# Fitting a nanobody to a cupin domain protein

How can a binder hold a surface that mixes charged side chains, exposed backbone and hydrophobic patches? Polar groups must repay the cost of leaving water, while nonpolar groups must fit closely. Here that problem is posed by a cupin domain-containing protein from a Vulcanimicrobiota bacterium, at a site made mostly of loops, and the binder is a nanobody (VHH).

Target sequence: MKHEFREDAFRWDGIEPSGYETGRQDVQGEGHRGVTRHIISGANGEPAAFSVRYFEVAPGGFTRLERHEHIHSVTVLRGRGHAIVGEDVHTIRAFDHIYVSPRTLHQFVNDSTEPLGFLCVVDALRDRPEPATSADIDSLQQNEVTAGHFRL

Starting nanobody: QVQLQESGGGLEQPGGSLRLSCATSGVLSRFSLIGWYRQAPGKQRELVATFNSSGTTSYADFVEGRFTISRDNAKNTVYLQMNGLRPEDTAVYYCHAEKVDVRLLKDLDYWGQGTQVTVSS

Co-folded model of the target and the binder:
Amino acid sequence: MKHEFREDAFRWDGIEPSGYETGRQDVQGEGHRGVTRHIISGANGEPAAFSVRYFEVAPGGFTRLERHEHIHSVTVLRGRGHAIVGEDVHTIRAFDHIYVSPRTLHQFVNDSTEPLGFLCVVDALRDRPEPATSADIDSLQQNEVTAGHFRL
Amino acid sequence: QVQLQESGGGLEQPGGSLRLSCATSGVLSRFSLIGWYRQAPGKQRELVATFNSSGTTSYADFVEGRFTISRDNAKNTVYLQMNGLRPEDTAVYYCHAEKVDVRLLKDLDYWGQGTQVTVSS
Repeated sequence: MKHEFREDAFRWDGIEPSGYETGRQDVQGEGHRGVTRHIISGANGEPAAFSVRYFEVAPGGFTRLERHEHIHSVTVLRGRGHAIVGEDVHTIRAFDHIYVSPRTLHQFVNDSTEPLGFLCVVDALRDRPEPATSADIDSLQQNEVTAGHFRL
Repeated sequence: QVQLQESGGGLEQPGGSLRLSCATSGVLSRFSLIGWYRQAPGKQRELVATFNSSGTTSYADFVEGRFTISRDNAKNTVYLQMNGLRPEDTAVYYCHAEKVDVRLLKDLDYWGQGTQVTVSS
């Protein structure tokens, strides 16, 4: 099965947003802002050990600061921003790749004026993410590398 | 509370230049975002330019290379150098910042009172 890519919309035909709060909430305090998720493969009973998702983060938006056992293999397709991975901050732009290891705290942040979009490959069967704890947040705030870079 | 104070607005002719300043009461590297919005009469407020905490800059498309955002960390001040001014740049320009409040576990927005820029037609 082929899903035609529509460059002007930056979307794949037949693939609709799903599951990640739909990106309709623009309310601070929800742990994320302006995020949509698009399941490219793995949503329709395709036999695979993995799922391929496209995430798009609106300007000024961010994914939830969280950790989990399953890994992320992330490839940026458009835009720029930065990623928190553990105690590191990485500037990211189109075609950069980010690996998120098990239990590593992470967040993708779009501090630009254009959409940030990335493919994310994960295990098909996977654990539920855990939001950052108060202790995690305090640690990031006390670390000069990460202070100012995470969003809540 | 973070305080933001704009200055540097005024009247200018087409093709002219102005430099806007935003003095902050906070440390610039601790803001998640800081920058400039503008609002013309009868229009919605729109983003002009921002920094992130690392000093990476972003600009709206309509800027077309005419404006430059910069900062002075020692003075906790952000600037907008506006060159090639056009009548459509006439607006109130606002300094805007976002900063995480770790006790409230959320980002808070801060706005200045604005500075008027008028470009004669």

All structures and binding effects below are computed predictions, not measurements. Residues are numbered sequentially along each chain, without an antibody numbering scheme. Mutations are always in the binder, and each variant is built from and compared with the incumbent, the best design so far.

## 1. D107->S

Swap in D107->S and the nanobody ends up a weaker predicted binder. In the incumbent, D107 in CDR3 lies against target R151 and forms a salt bridge with it. Serine cannot supply that charge, which may explain the loss, although the variant has no reliable pose to inspect.

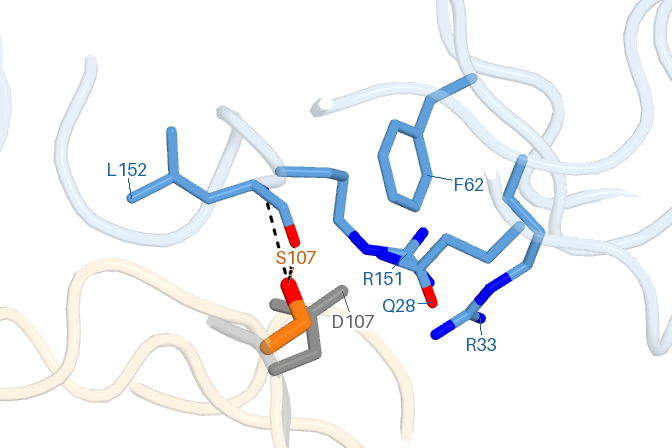
D107->S near target R33, R151 and L152, with the old side chain gray, the new one orange and target residues blue. Each close-up shows one of several predicted models, with close polar atoms joined by dashes; the text goes by what most predictions agree on, which may be fewer bonds.

## 2. D107->I + L108->I

The flag on D107->I + L108->I is a predicted affinity loss. Isoleucine at 107 removes the salt bridge to target R151, while neighboring L108 only grazes target Q28 to begin with. The variant's placement is uncertain, and the effects of the mutations cannot be separated.

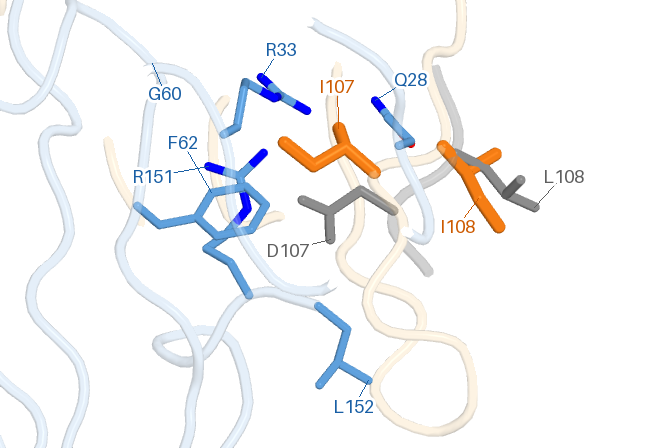
D107->I + L108->I overlaid on the earlier pose, near target Q28, R151 and L152.

## 3. S58->G + V100->F

Our model suggests that S58->G + V100->F hinders recognition of the target. S58 in CDR2 hydrogen-bonds to target R80 and rests on S112, while V100 in CDR3 sits against target F150 and L152. Glycine deletes the hydroxyl and phenylalanine may crowd the hydrophobic patch, but no dependable pose tests either idea.

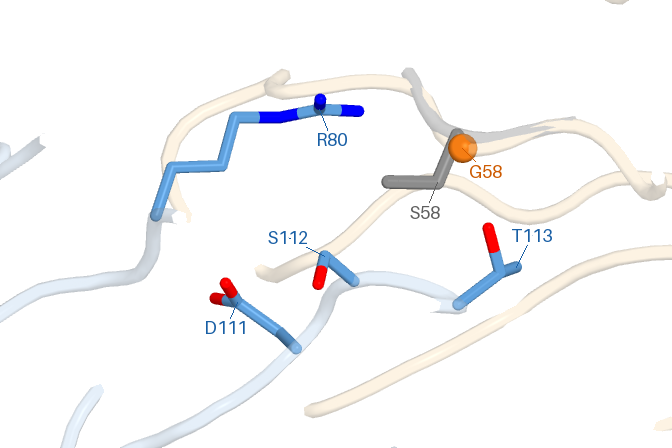
S58->G overlaid on the earlier pose, near target R80 and S112.

## 4. S58->L + V102->S

With S58->L + V102->S, the nanobody is expected to bind more weakly. Leucine cannot keep the side-chain hydrogen bond to target R80, and serine offers little nonpolar surface where V102 in CDR3 meets the target helix at I137 and Q141. Either change could be responsible, and the docking remains unresolved.

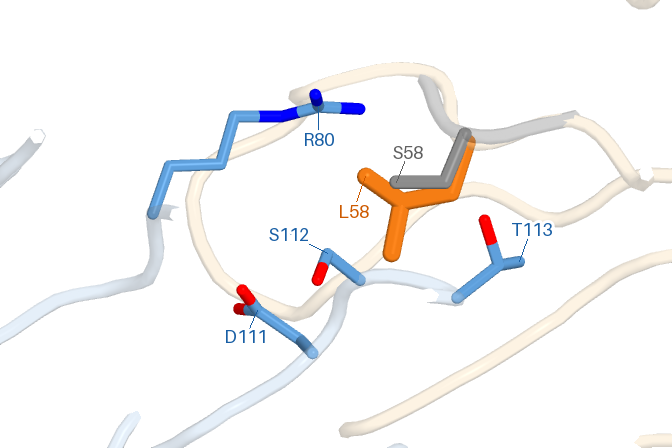
S58->L overlaid on the earlier pose, near target R80 and S112.

## 5. E98->Q + D107->K

E98->Q + D107->K is flagged for a possible drop in computed affinity. E98 in CDR3 forms salt bridges with target R33 and R151. Glutamine neutralizes it, and lysine brings positive charge toward R151. Repulsion is a plausible cause, though the model cannot place this variant with confidence.

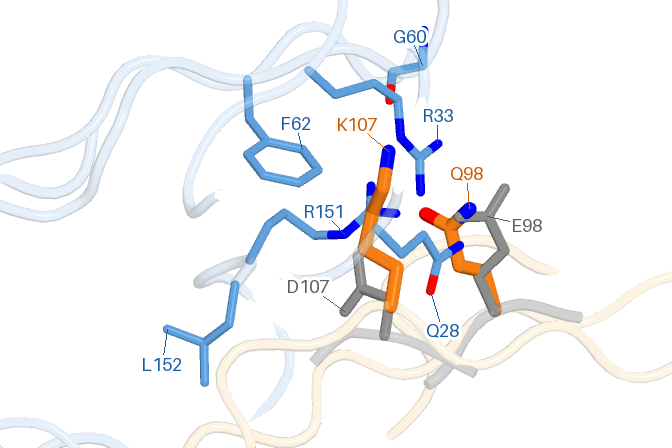
E98->Q + D107->K overlaid on the earlier pose, near target R33 and R151.

## 6. N52->P

The model predicts that N52->P impairs recognition. N52 in CDR2 both touches target D111 and hydrogen-bonds to it. Proline has no hydrogen-bond donor and restricts the backbone, so it may cost a useful bond in this incumbent. No trustworthy pose emerges.

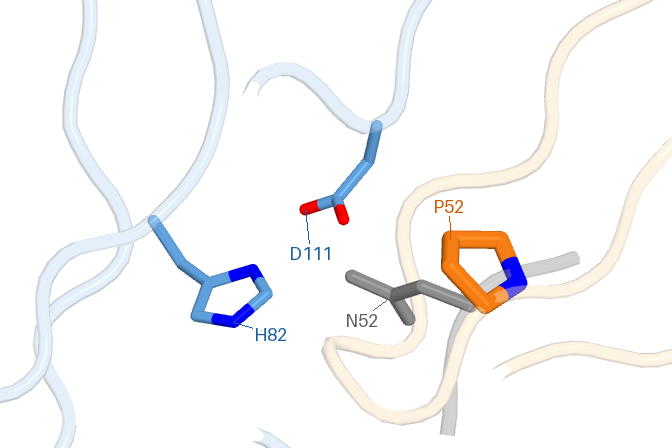
N52->P near target H82 and D111.

## 7. S58->G + D107->N

Swap in S58->G + D107->N and predicted binding weakens. Glycine gives up the hydrogen bond to target R80, and asparagine keeps the shape of aspartate without the charge that pairs with target R151. Lacking a reliable pose, we cannot apportion the loss.

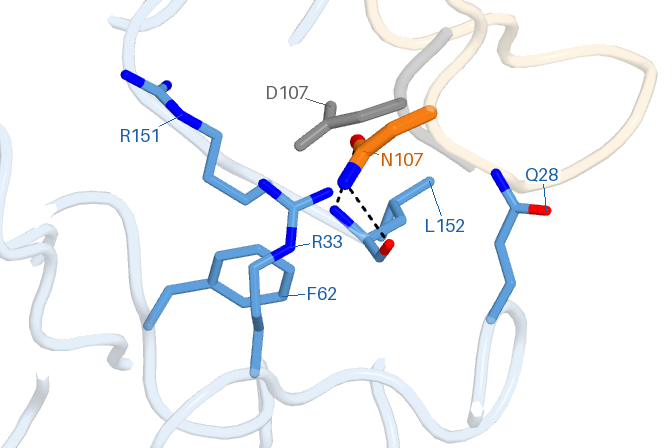
D107->N near target R33, R151 and L152.

## 8. K106->Q

The flag on K106->Q is a modelled loss of affinity. K106 in CDR3 only brushes target G29 and L152, and the glutamine variant has no well-defined placement. These contacts do not explain the result. The starting nanobody remains the incumbent.

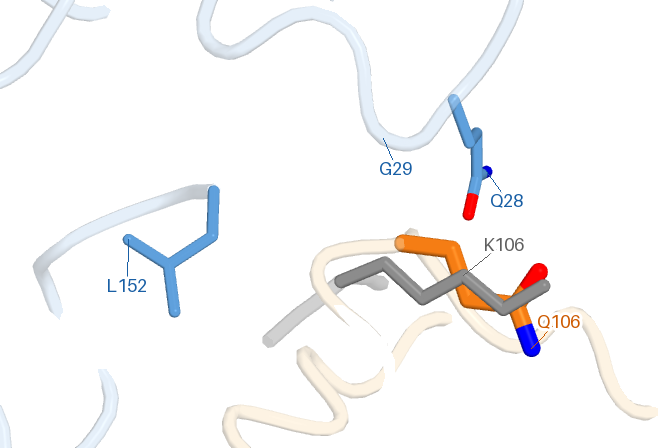
K106->Q overlaid on the earlier pose, near target G29 and L152.

## 9. S53->A

Our model suggests that S53->A enhances recognition. S53 in CDR2 lies against target G148 and hydrogen-bonds to its backbone and to H149. Alanine gives up those bonds and simply packs against both residues. Perhaps the hydroxyl never repaid the cost of shedding its water, so a methyl group suits this spot better. The variant becomes the incumbent.

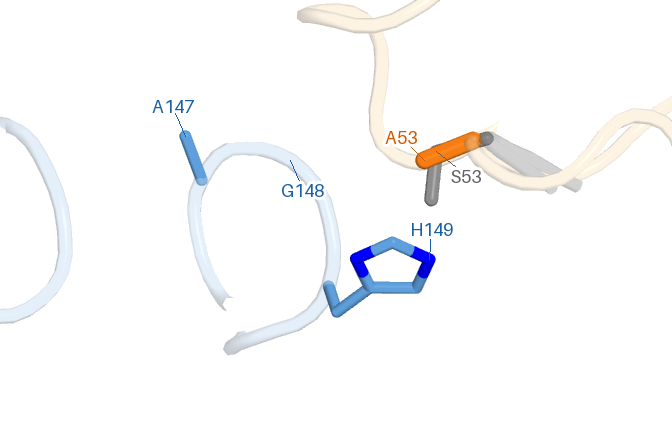
S53->A near target G148 and H149.

## 10. T56->D

Swap in T56->D and the nanobody is predicted to bind much like the incumbent. T56 in CDR2 grazes target R80, whereas aspartate grazes target T91 and forms no salt bridge with the arginine. The position appears peripheral, and the mutation is not kept.

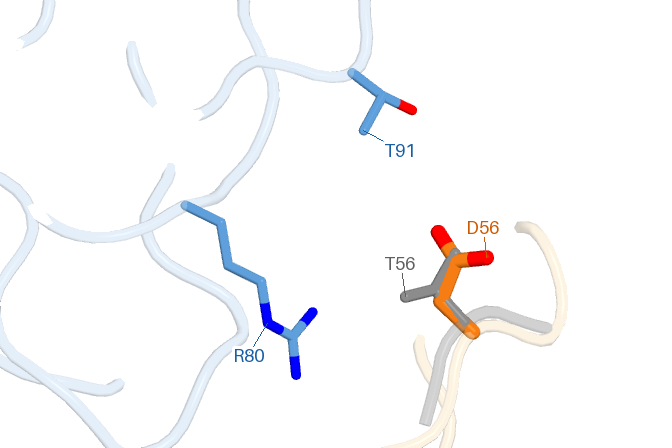
T56->D near target R80 and T91.

## 11. E98->L + D107->S

E98->L + D107->S is flagged for a predicted affinity gain. Both residues give up their salt bridges, and L98 now packs against target R151. S107 keeps the backbone-to-backbone hydrogen bond that D107 makes with target L152 in the incumbent, and adds a side-chain bond to that same backbone.

Elsewhere, binder D109 gains a salt bridge with target R33, and binder S32 trades its contact with R151 for a hydrogen bond to the G148 backbone. Binder N52 and S58 lose hydrogen bonds to target D111.

D107->S alone lowered predicted binding in the starting design, so its value seems to depend on context, whether L98, A53 or both. Arginine has a nonpolar stem, and covering it may substitute for pairing with its charge. Both mutations are carried forward.

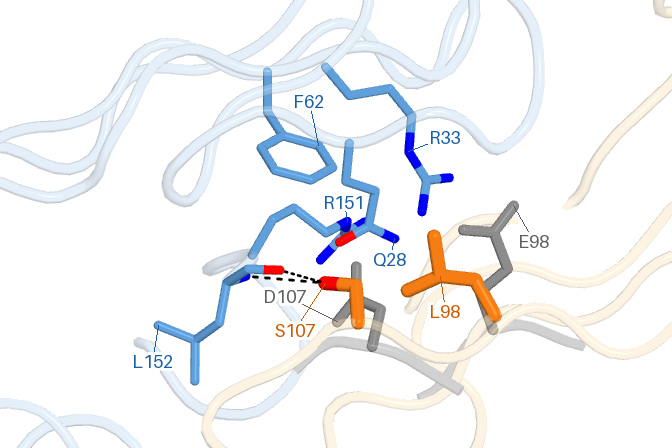
E98->L + D107->S near target R33, R151 and L152.

## 12. S58->K + S107->Y

The model suggests that S58->K + S107->Y severely hinders recognition. Lysine puts positive charge where S58 hydrogen-bonds to target R80, and tyrosine puts a large ring where S107 meets the backbone of target L152. Repulsion and crowding are both plausible, but there is no credible pose to distinguish them.

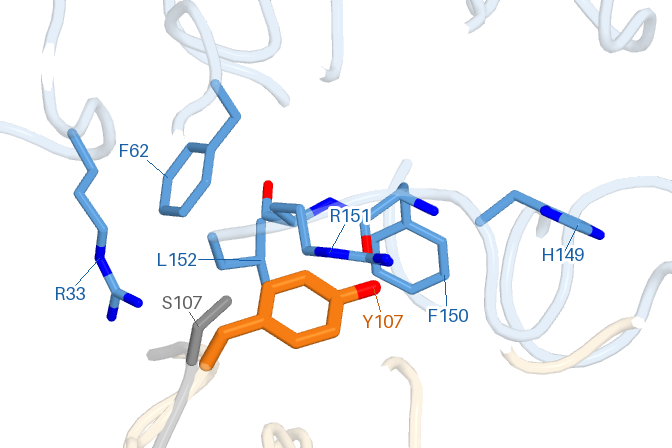
S107->Y overlaid on the earlier pose, near target F62, R151 and L152.

## 13. N52->P + L105->R

Swap in N52->P + L105->R and the nanobody ends up a stronger predicted binder. L105 in CDR3 makes only glancing contact with target I137 and L152. Arginine packs against I137 and reaches on to hydrogen-bond with target S134 and the A132 backbone, using both its stem and its polar tip.

P52 rests on target D111, as N52 did. The asparagine had already lost its hydrogen bond there, which may be why proline is now tolerated. Binder T50 gains a bond to the D111 backbone and V100 gains contact with target R151, while binder S54 loses its bond to target H149. Neither mutation is tested alone in this background, so the pair shares the credit and enters the incumbent.

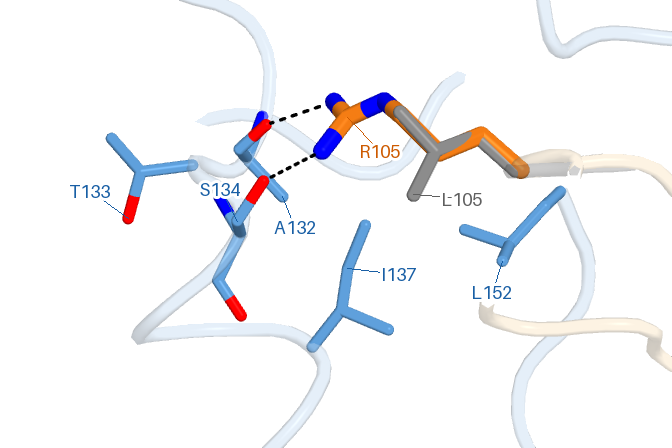
L105->R near target A132, S134 and I137.

## 14. P52->Y + S107->V

The flag on P52->Y + S107->V is a large predicted affinity loss. Tyrosine is much bulkier than the proline lying against target D111. S107, which now also touches target F62, becomes a branched residue with no hydroxyl for the L152 backbone. Either site could be responsible, since the pose is too uncertain to read.

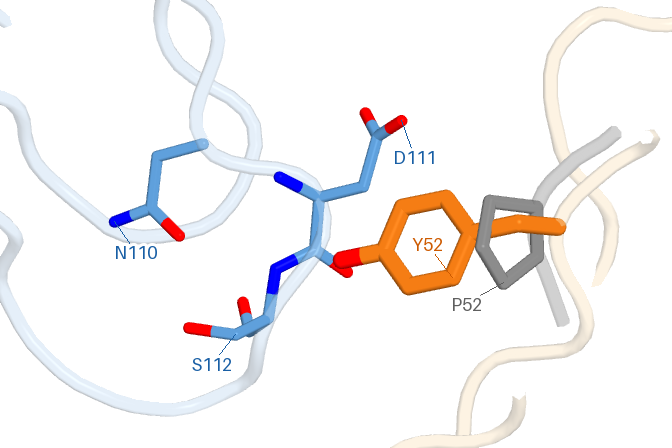
P52->Y overlaid on the earlier pose, near target D111 and S112.

## 15. Y59->F

Our model suggests that Y59->F leaves recognition essentially unchanged. Y59 in CDR2 hydrogen-bonds to target T113 through its backbone, so phenylalanine keeps the bond and the ring hydroxyl appears dispensable. Binder S58 also gains contact with T113, with no evident benefit. The incumbent retains tyrosine.

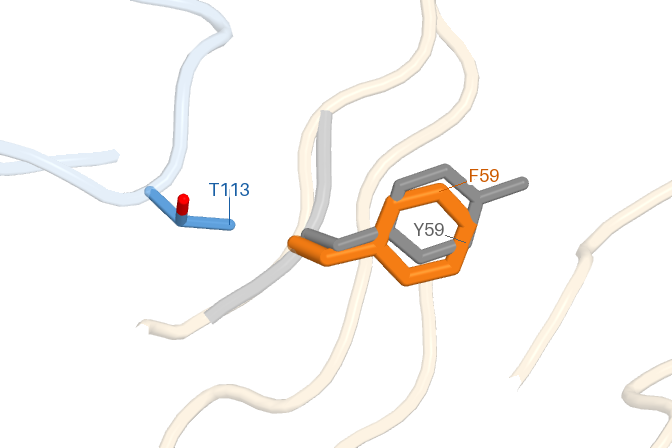
Y59->F near target T113.

## 16. L98->Q

Swap in L98->Q and the expected binding is weaker. In this incumbent, L98 only lightly touches target R33 and R151. Glutamine hydrogen-bonds to R151, binder S32 gains packing and a backbone bond with that arginine, and the backbone of binder T57 bonds to target R80. These added contacts do not explain the loss, though the cost of desolvating an amide might. Leucine stays.

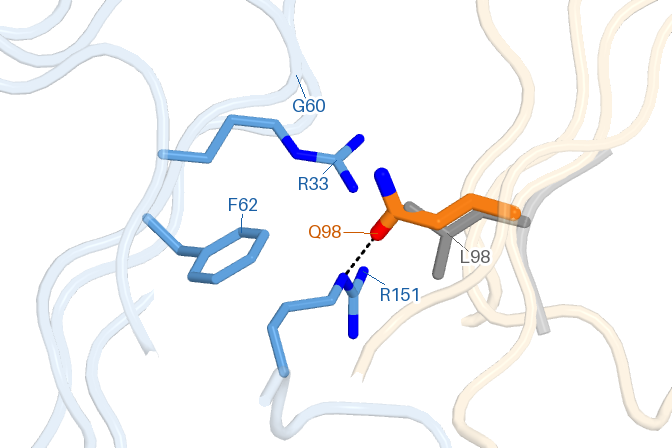
L98->Q near target R33 and R151.

## The resulting design

The best design overall is variant 13, which carries N52->P + S53->A + E98->L + L105->R + D107->S. It is predicted to bind far better than the starting nanobody, and its interface is modelled with confidence.

Final sequence: QVQLQESGGGLEQPGGSLRLSCATSGVLSRFSLIGWYRQAPGKQRELVATFPASGTTSYADFVEGRFTISRDNAKNTVYLQMNGLRPEDTAVYYCHALKVDVRLRKSLDYWGQGTQVTVSS

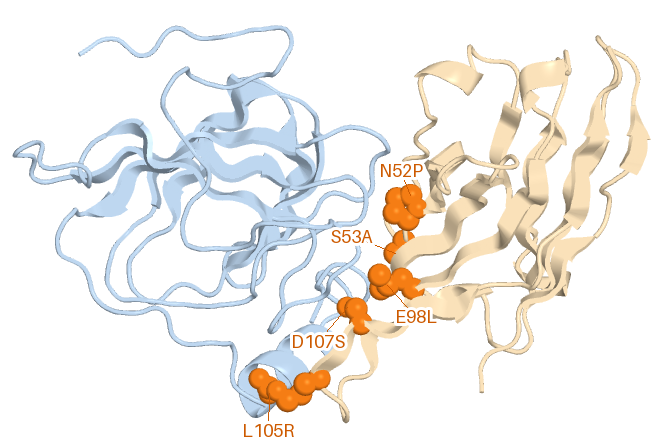
The whole final complex, with the target pale blue, the binder pale orange and side chains that differ from the start as orange spheres.

## What this target wants

In CDR3, the predictions favor compact hydrophobic contacts, with V100 against target F150, R151 and L152, and V102 against target I137 and Q141. They favor leucine at 98 together with a small hydroxyl at 107 for the target's L152 backbone, while binder D109 pairs with target R33. At 105, arginine supplies the length and donors to reach target A132 and S134.

In CDR2, they favor alanine at 53 against target G148 and a compact residue at 52, with proline succeeding only in the later background. Binder L33, L47, T50, S58 and the Y59 backbone hold the target's D111 to T113 loop, and S58 also bonds to target R80. Positions 56 and 59 tolerate the substitutions tried.

The predictions argue against glutamine at 98 or 106. They also discourage replacing S58, putting tyrosine at 52, or putting bulky, branched or positive residues at 107, although that evidence comes from paired mutations. Above all, they favor judging each polar contact in context, since a design can shed hydrogen bonds or salt bridges and still improve in predicted binding.